Nanobody variants against the bacillithiol system redox-active protein YtxJ

The target is YtxJ from Flavobacteriales, possibly a single domain of it: MIWNDFKEEAQLNELIDRSSDEFICIFKHSARCNISTMVKSRLESSSDEKIQSQPIFLINVLKNRAISDQVASTFNLVHESPQLLVVKNRELIHHSAHTGITVEGLKQALTNNS

The starting nanobody, numbered sequentially rather than by an antibody scheme: QVQLQESGGGLVQAGGSLRLSCAASGNTISGMDTGWYRQAPGKEREFVAGIFSGIPYYADSVKGRFTISRDNAKNTVYLQMNSLKPEDTAVYYCAASEYYSEESYWGQGTQVTVSS

Here is the predicted structure of the unmutated complex.
Amino acid sequence: MIWNDFKEEAQLNELIDRSSDEFICIFKHSARCNISTMVKSRLESSSDEKIQSQPIFLINVLKNRAISDQVASTFNLVHESPQLLVVKNRELIHHSAHTGITVEGLKQALTNNS
Amino acid sequence: QVQLQESGGGLVQAGGSLRLSCAASGNTISGMDTGWYRQAPGKEREFVAGIFSGIPYYADSVKGRFTISRDNAKNTVYLQMNSLKPEDTAVYYCAASEYYSEESYWGQGTQVTVSS
């Protein structure tokens, strides 16, 4: 699993710009939240090669709440933790939260990109 | 407001069984998300098993070997661990949270050691 830190506000615009060329995955995580830890473990344990090779930009919501709020306002979402976002061509193409974050949901977003 | 106390850890040979208990006090856990997590030395804490919105979930590494259950009358969560392996060696933590809370209550942990 490829986790990248999302810890500076300037990163959001850079990631949105990169989404023209690749899928950008953003994951909101709280280490103090048991559901967030379960979902992170679920993604890490997947045997799917596309999932394991996909970089995911992790927001530590305990330390970087302002960045989480910036993401929420940019895509007109309610902040949730855990929360998964997939961005392509500058548009939010998938979002899910809590136990609704699944390997299959992420895989479909990266494959079908509806 | 919720205090969690784990018990039932110890030393066991590979192939053996242990039952962990997590007794809650200060509030009822029947309306909460509850689970078991573990941390081996030098590793991040990982999910083992949980009951979230009444639905049981298991990590792939323990599926078929571990069973989570809850006794609401005793305000206690259990983890039945069968067919234990050395790689199950870790400190096991109980956690509980109100639905959709960003923070959880955590126990102090109980050591499980599986010898070959």

All structures and binding effects described here are computed, and none is measured.

The first variant combines D33N in CDR1 with S97R in CDR3 and ranks far worse than the starting design. Originally, binder Asp33 lies against target Ile35, and binder Ser97 hydrogen bonds to target Asn34. The variant has no reliable placement on the target, so crowding by the long arginine is only an inference. The starting sequence remains the working design.

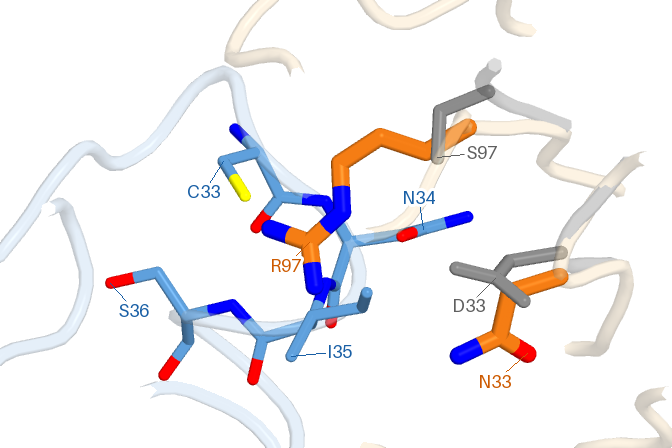
D33N and S97R are overlaid on the earlier pose near target Asn34 and Ile35, with old side chains gray, new ones orange and target residues blue. Only one of the repeated predictions is pictured each time, with dashes for its possible hydrogen bonds; only those that persist from model to model count as bonds in the text.

With S97T and E102Q, both in CDR3, predicted affinity decreases sharply. Binder Glu102 normally forms a salt bridge with target Arg65, a hydrogen bond to His79 and a backbone hydrogen bond to Ser30. Glutamine lacks the charge for that bridge, while threonine adds a methyl group beside target Asn34. Either could matter, but the variant's binding position is too uncertain to show which.

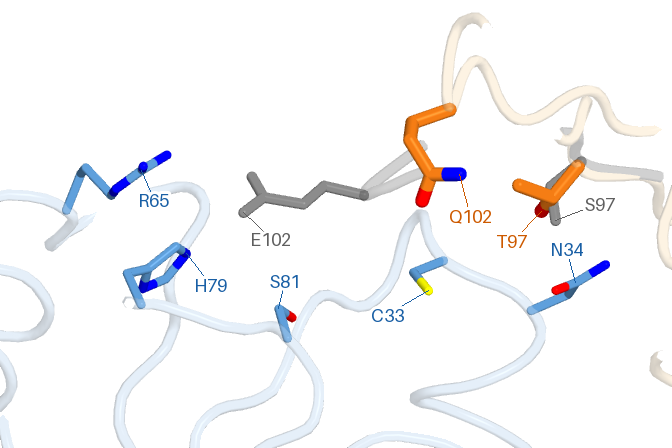
S97T and E102Q are overlaid on the earlier pose beside target Asn34, Arg65 and His79.

Pairing P56I in CDR2 with Y100G in CDR3 ranks better, and both mutations enter the working design. Binder position 56 has no persistent contact with the target as proline or isoleucine. Binder Tyr100 rests against target His98, a contact that glycine gives up. The contacts do not explain the gain, though both mutations could give their loops more freedom.

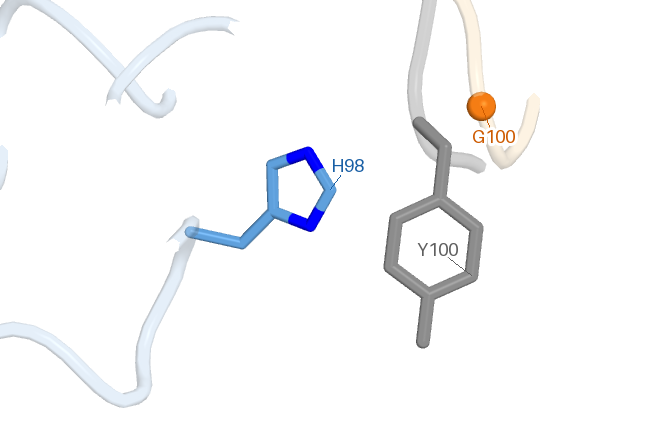
Y100G is shown with target His98.

The CDR3 mutations S101Y and S104Y are predicted to weaken binding greatly and are dropped. Binder Ser101 only grazes target Cys33, but Ser104 is closely engaged, pairing backbone to backbone with target Arg32 and hydrogen bonding to Asn34. No dependable complex emerges with the tyrosines. An aromatic ring plausibly cannot fit where the small serine sits so near the target backbone.

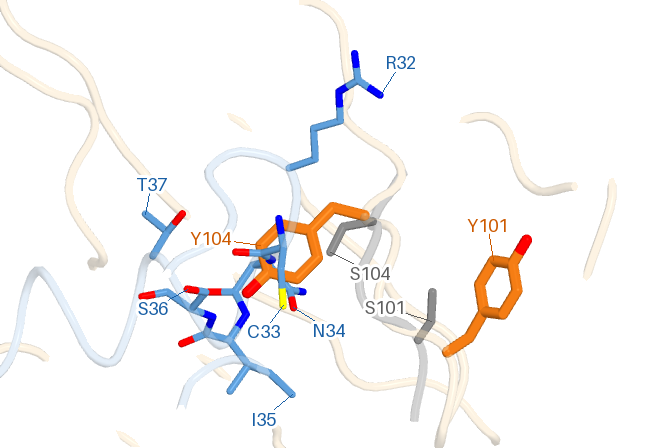
S101Y and S104Y are superimposed on the earlier pose along target Arg32 to Thr37.

A96Y with S97A, again in CDR3, ranks worse than the working design. Binder Ala96 makes marginal contact with target Asn34, and binder Ser97 hydrogen bonds to it. The mutations add bulk at one position and remove the hydroxyl at the other. The resulting pose is uncertain, and their effects cannot be separated.

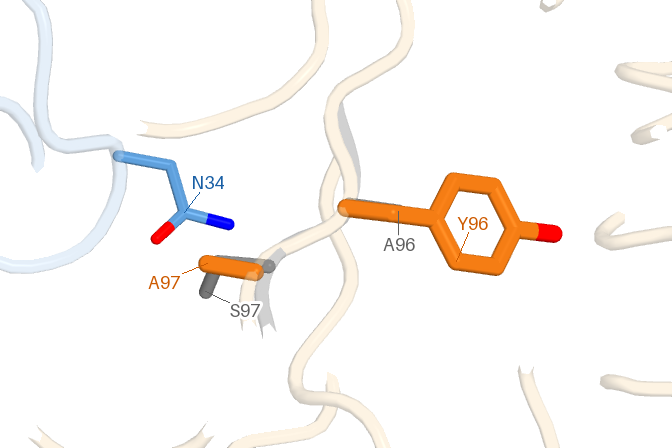
A96Y and S97A appear beside target Asn34.

Predicted affinity increases with D33N and S97G, and both are kept. Binder Asn33 still lies against target Ile35 and adds a backbone hydrogen bond to Asn34, while Gly97 loses the serine's hydrogen bond and only brushes Asn34. Elsewhere, binder Tyr99 now meets target His98, and binder Glu102 reaches target Val61. Glycine may let CDR3 settle differently. Since D33N also occurs in the first variant, arginine looks the likelier cause of that earlier loss.

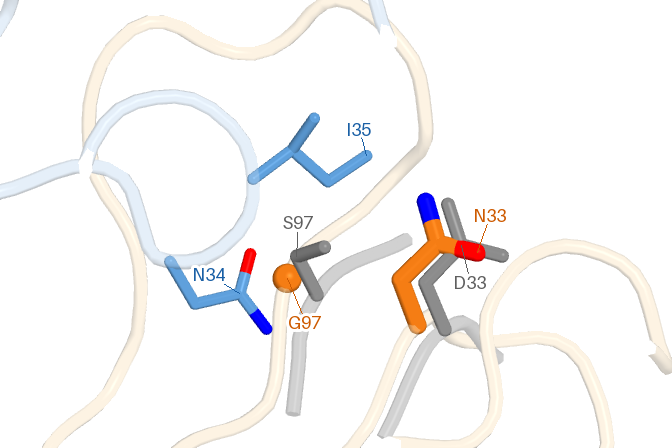
D33N and S97G are shown with target Asn34 and Ile35.

The variant carrying A95G and S104T in CDR3 ranks far worse and is set aside. Binder Ala95 and Ser104 both fit against target Asn34, and their replacements yield no trustworthy pose. Threonine keeps a hydroxyl but adds a methyl group, whereas glycine removes one. So large a response to small changes suggests a close fit around target Asn34.

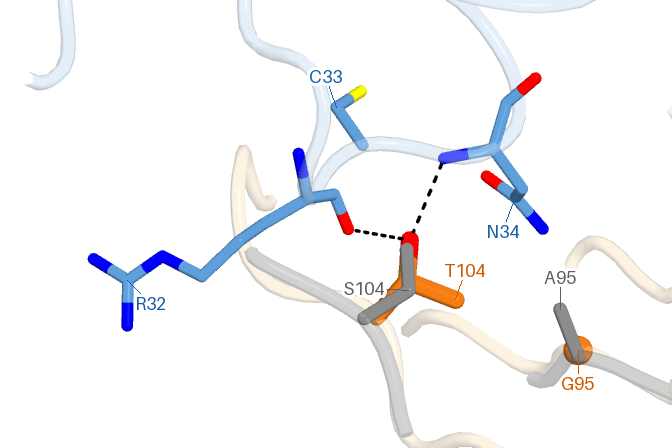
A95G and S104T are drawn with target Arg32, Cys33 and Asn34.

G35T in CDR1 and F52G in CDR2 bring a large decrease in predicted affinity. Binder Gly35 has no lasting target contact, but Phe52 nestles against target Ile35, Met38 and Thr99, a largely nonpolar patch suited to an aromatic ring. Losing that ring is a reasonable explanation, although the variant cannot be placed with confidence and the threonine may contribute.

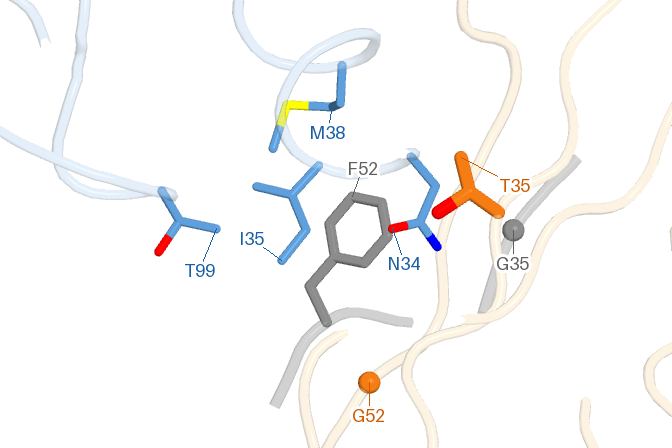
G35T and F52G are overlaid on the earlier pose near target Asn34, Ile35, Met38 and Thr99.

Together, I55T in CDR2 and Y99R in CDR3 are predicted to strengthen binding, and they join the working design. Neither isoleucine nor threonine at binder position 55 touches the target consistently. Binder Tyr99 leans on target His98, whereas Arg99 finds no regular partner. Both mutations make the loops more polar, but the contacts leave the improvement unexplained.

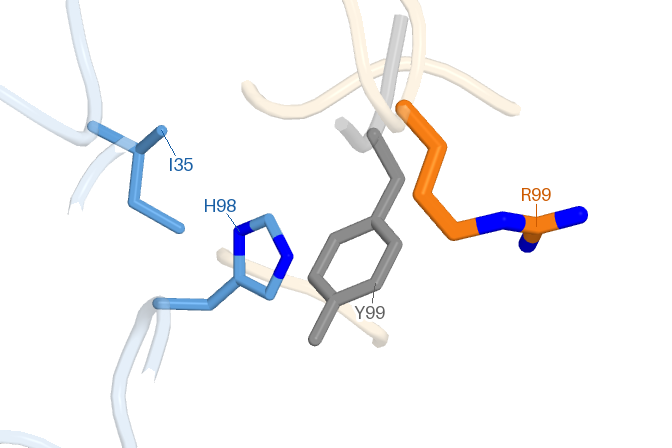
Y99R appears with target Ile35 and His98.

Combining F52G with E102D ranks far worse, leaving the working design unchanged. The binder again loses the ring that covers target Ile35 and Met38. Aspartate retains the charge of binder Glu102 but is one carbon shorter, so it may not reach target Arg65 and His79. With no reliable pose, and F52G already associated with a large loss, the cost of aspartate itself is unknown.

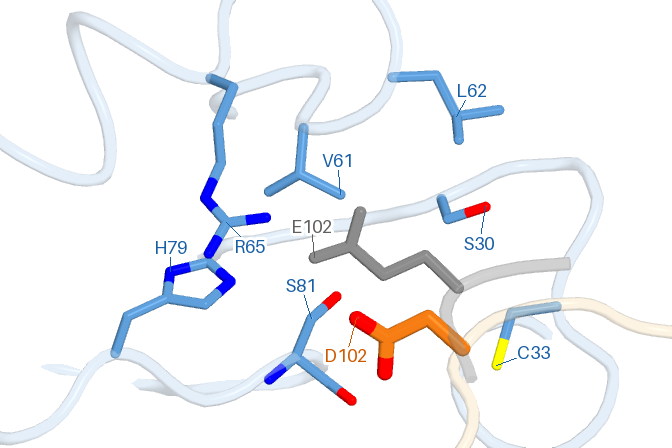
E102D is superimposed on the earlier pose among target Ser30, Val61, Arg65, His79 and Ser81.

G97R and E103K in CDR3 are predicted to weaken binding severely. Binder Glu103 forms a salt bridge with target Arg32 and lies alongside Leu62. Lysine would put a positive charge next to that arginine, and binder Arg97 would bring bulk close to target Asn34. Repulsion and crowding are both plausible, but no convincing complex is available to confirm them.

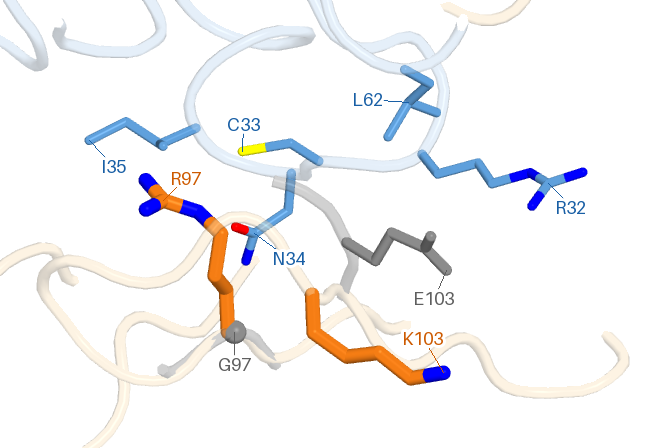
G97R and E103K are overlaid on the earlier pose beside target Arg32, Asn34 and Leu62.

With E102Y and S104K, predicted affinity again decreases steeply. Tyrosine removes the binder's negative charge facing target Arg65. Lysine puts a long, positive side chain where binder Ser104 tucks against target Cys33 and Asn34, near Arg32. The new contacts cannot be established, but both mutations appear poorly matched to this positively charged part of the target.

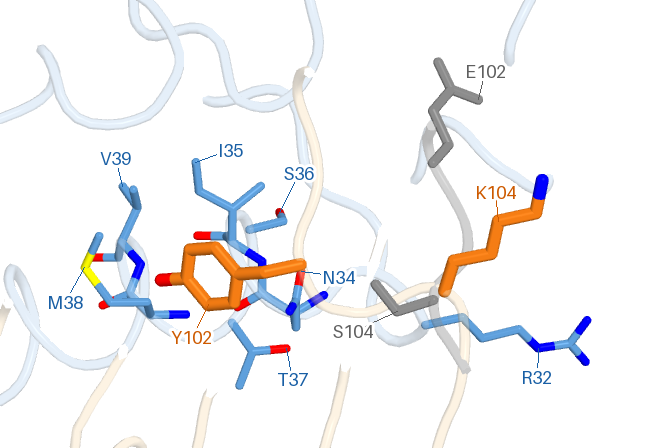
E102Y and S104K are superimposed on the earlier pose near target Arg32 and Asn34 to Val39.

The CDR2 pair F52S and Y57H ranks worse and is not kept. Binder Ser52 only skims target Ile35 and Thr99 and loses the phenylalanine's contact with Met38. Binder His57 sits against target Met38, whereas Tyr57 sits against Thr99. The nanobody still finds a pose, but the smaller, more polar pair probably covers this patch less well.

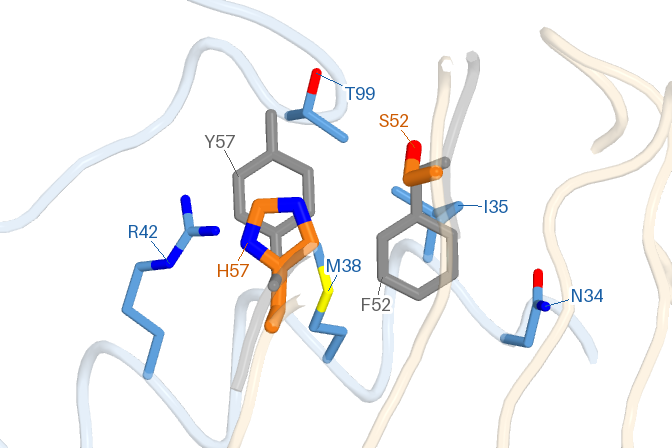
F52S and Y57H are shown with target Ile35, Met38, Arg42 and Thr99.

T34K in CDR1 with G97F in CDR3 ranks far worse than the working design. Binder Thr34 and Gly97 each touch target Asn34 only lightly, and the variant has no well-defined binding position. Light contact need not mean spare room: the larger side chains may crowd the target or disturb the binder's own loops.

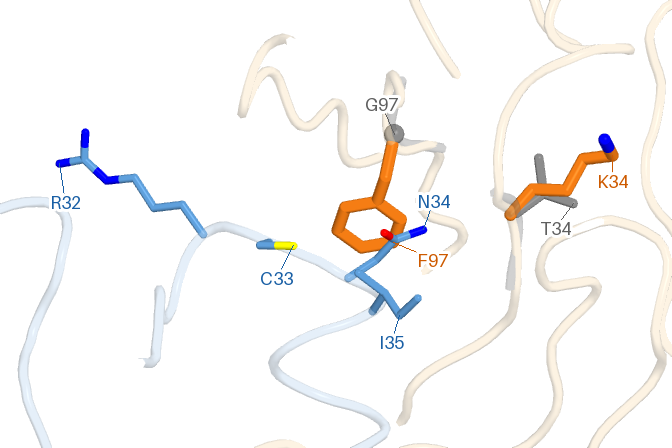
T34K and G97F are overlaid on the earlier pose along target Arg32 to Ile35.

N33G plus F52Q is predicted to weaken binding substantially. Binder Asn33 contacts target Asn34 through a backbone hydrogen bond, which glycine might preserve, though with a looser loop. Glutamine offers a polar amide in place of the ring against target Ile35 and Met38. The pose is unresolved, but the result agrees with the other losses involving binder Phe52.

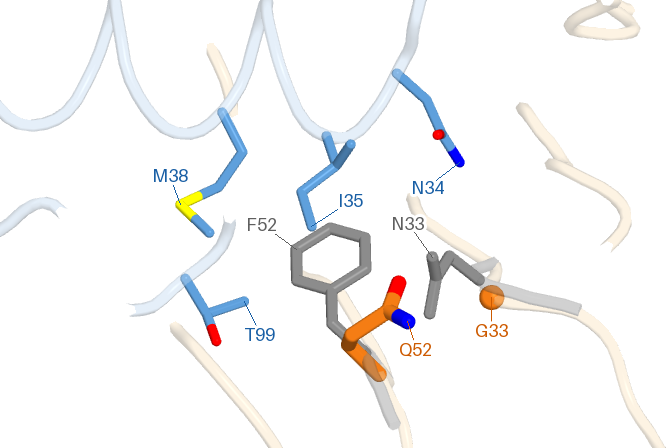
N33G and F52Q are superimposed on the earlier pose beside target Asn34, Ile35, Met38 and Thr99.

A variant joining E102D and S104Y ranks far worse. It shortens the binder's reach toward target Arg65 and His79 and replaces the serine bonded to target Asn34 with a bulky ring. No dependable pose results. Each mutation has already accompanied a large loss with another partner, so neither can be singled out.

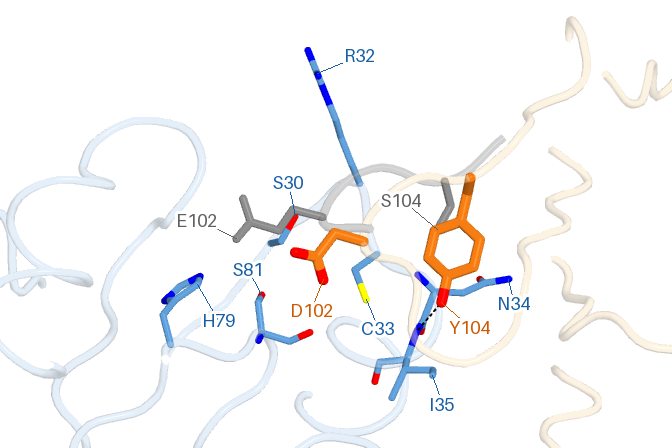
E102D and S104Y appear with target Ser30, Arg32, Asn34, His79 and Ser81.

For G97P with E103R, predicted affinity decreases greatly. Binder Pro97 grazes target Asn34 much as glycine does, but Arg103 replaces the salt bridge to target Arg32 with a close approach of positive charges. Binder Tyr57 also loses contact with target Thr99, and binder Glu102 loses its backbone hydrogen bond to target Ser30. Repulsion, a stiffer loop or both may be shifting the wider interface.

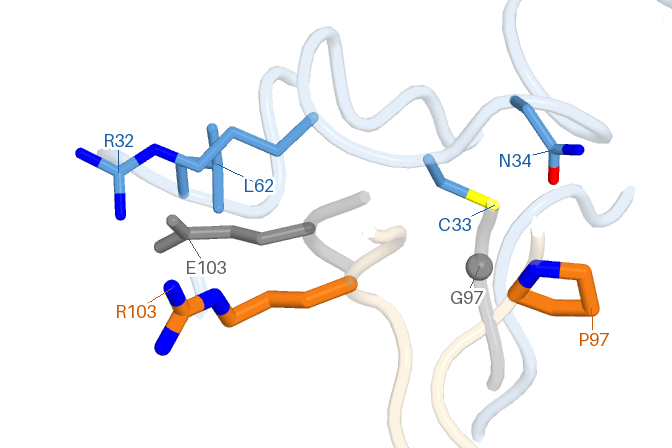
G97P and E103R are drawn with target Arg32, Cys33, Asn34 and Leu62.

N33D and T55I, which restore starting residues, leave predicted affinity essentially unchanged, and the working design stays as it is. Binder Asp33 keeps the backbone hydrogen bond to target Asn34 and also rests against Ile35, while position 55 still has no sustained contact. This suggests that S97G and Y99R matter more than their partners in the earlier gains, although the two reversions could offset each other.

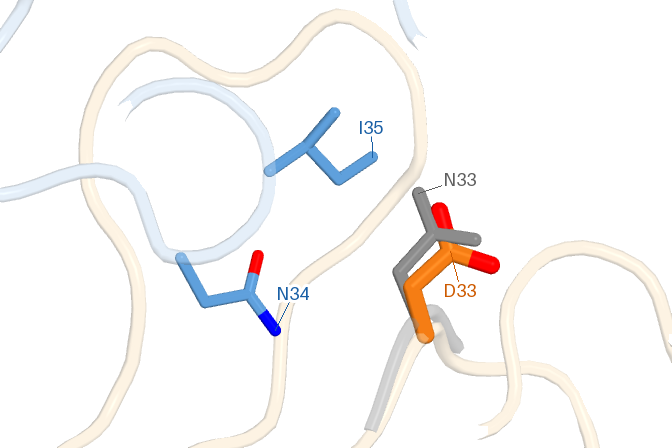
N33D is shown beside target Asn34 and Ile35.

The best design overall carries D33N, I55T, P56I, S97G, Y99R and Y100G. It ranks far better than the start, and its interface is predicted with moderate confidence.

Its sequence: QVQLQESGGGLVQAGGSLRLSCAASGNTISGMNTGWYRQAPGKEREFVAGIFSGTIYYADSVKGRFTISRDNAKNTVYLQMNSLKPEDTAVYYCAAGERGSEESYWGQGTQVTVSS

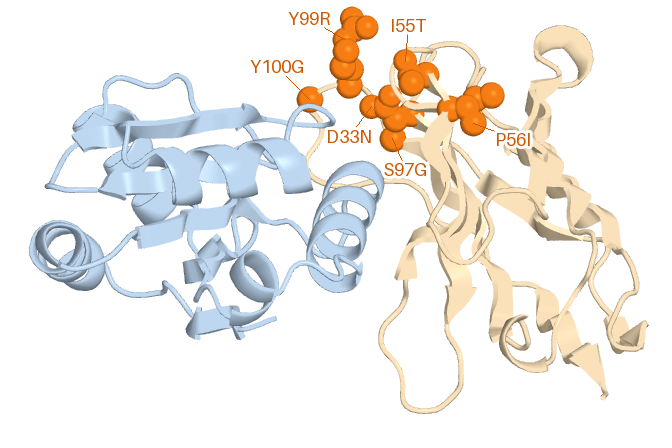
The whole final complex shows the target in pale blue and the binder in pale orange, with side chains that differ from the start as orange spheres.

The predictions favor a binder that fits closely around target Asn34 and meets the nearby arginines with negative charge. In CDR3, that means Glu102 facing target Arg65 and His79, Glu103 facing target Arg32, and small Ala95 and Ser104 against target Asn34. In CDR2, they favor aromatic Phe52 over target Ile35, Met38 and Thr99, with Tyr57 also against Thr99. The binder's framework contributes as well, though no variant tests it: Tyr37 and Trp106 lie against target Asn34, Phe47 covers target Met38, and Glu44 pairs with target Lys40.

The best-ranked design also has glycine at binder positions 97 and 100 and arginine at 99, although these make little or no direct contact. Because all mutations come in pairs, preferences at single positions remain inferences. The predictions argue against bulk at binder positions 97 and 104, positive charge at 103, a shorter or uncharged side chain at 102, and a small or polar replacement for Phe52.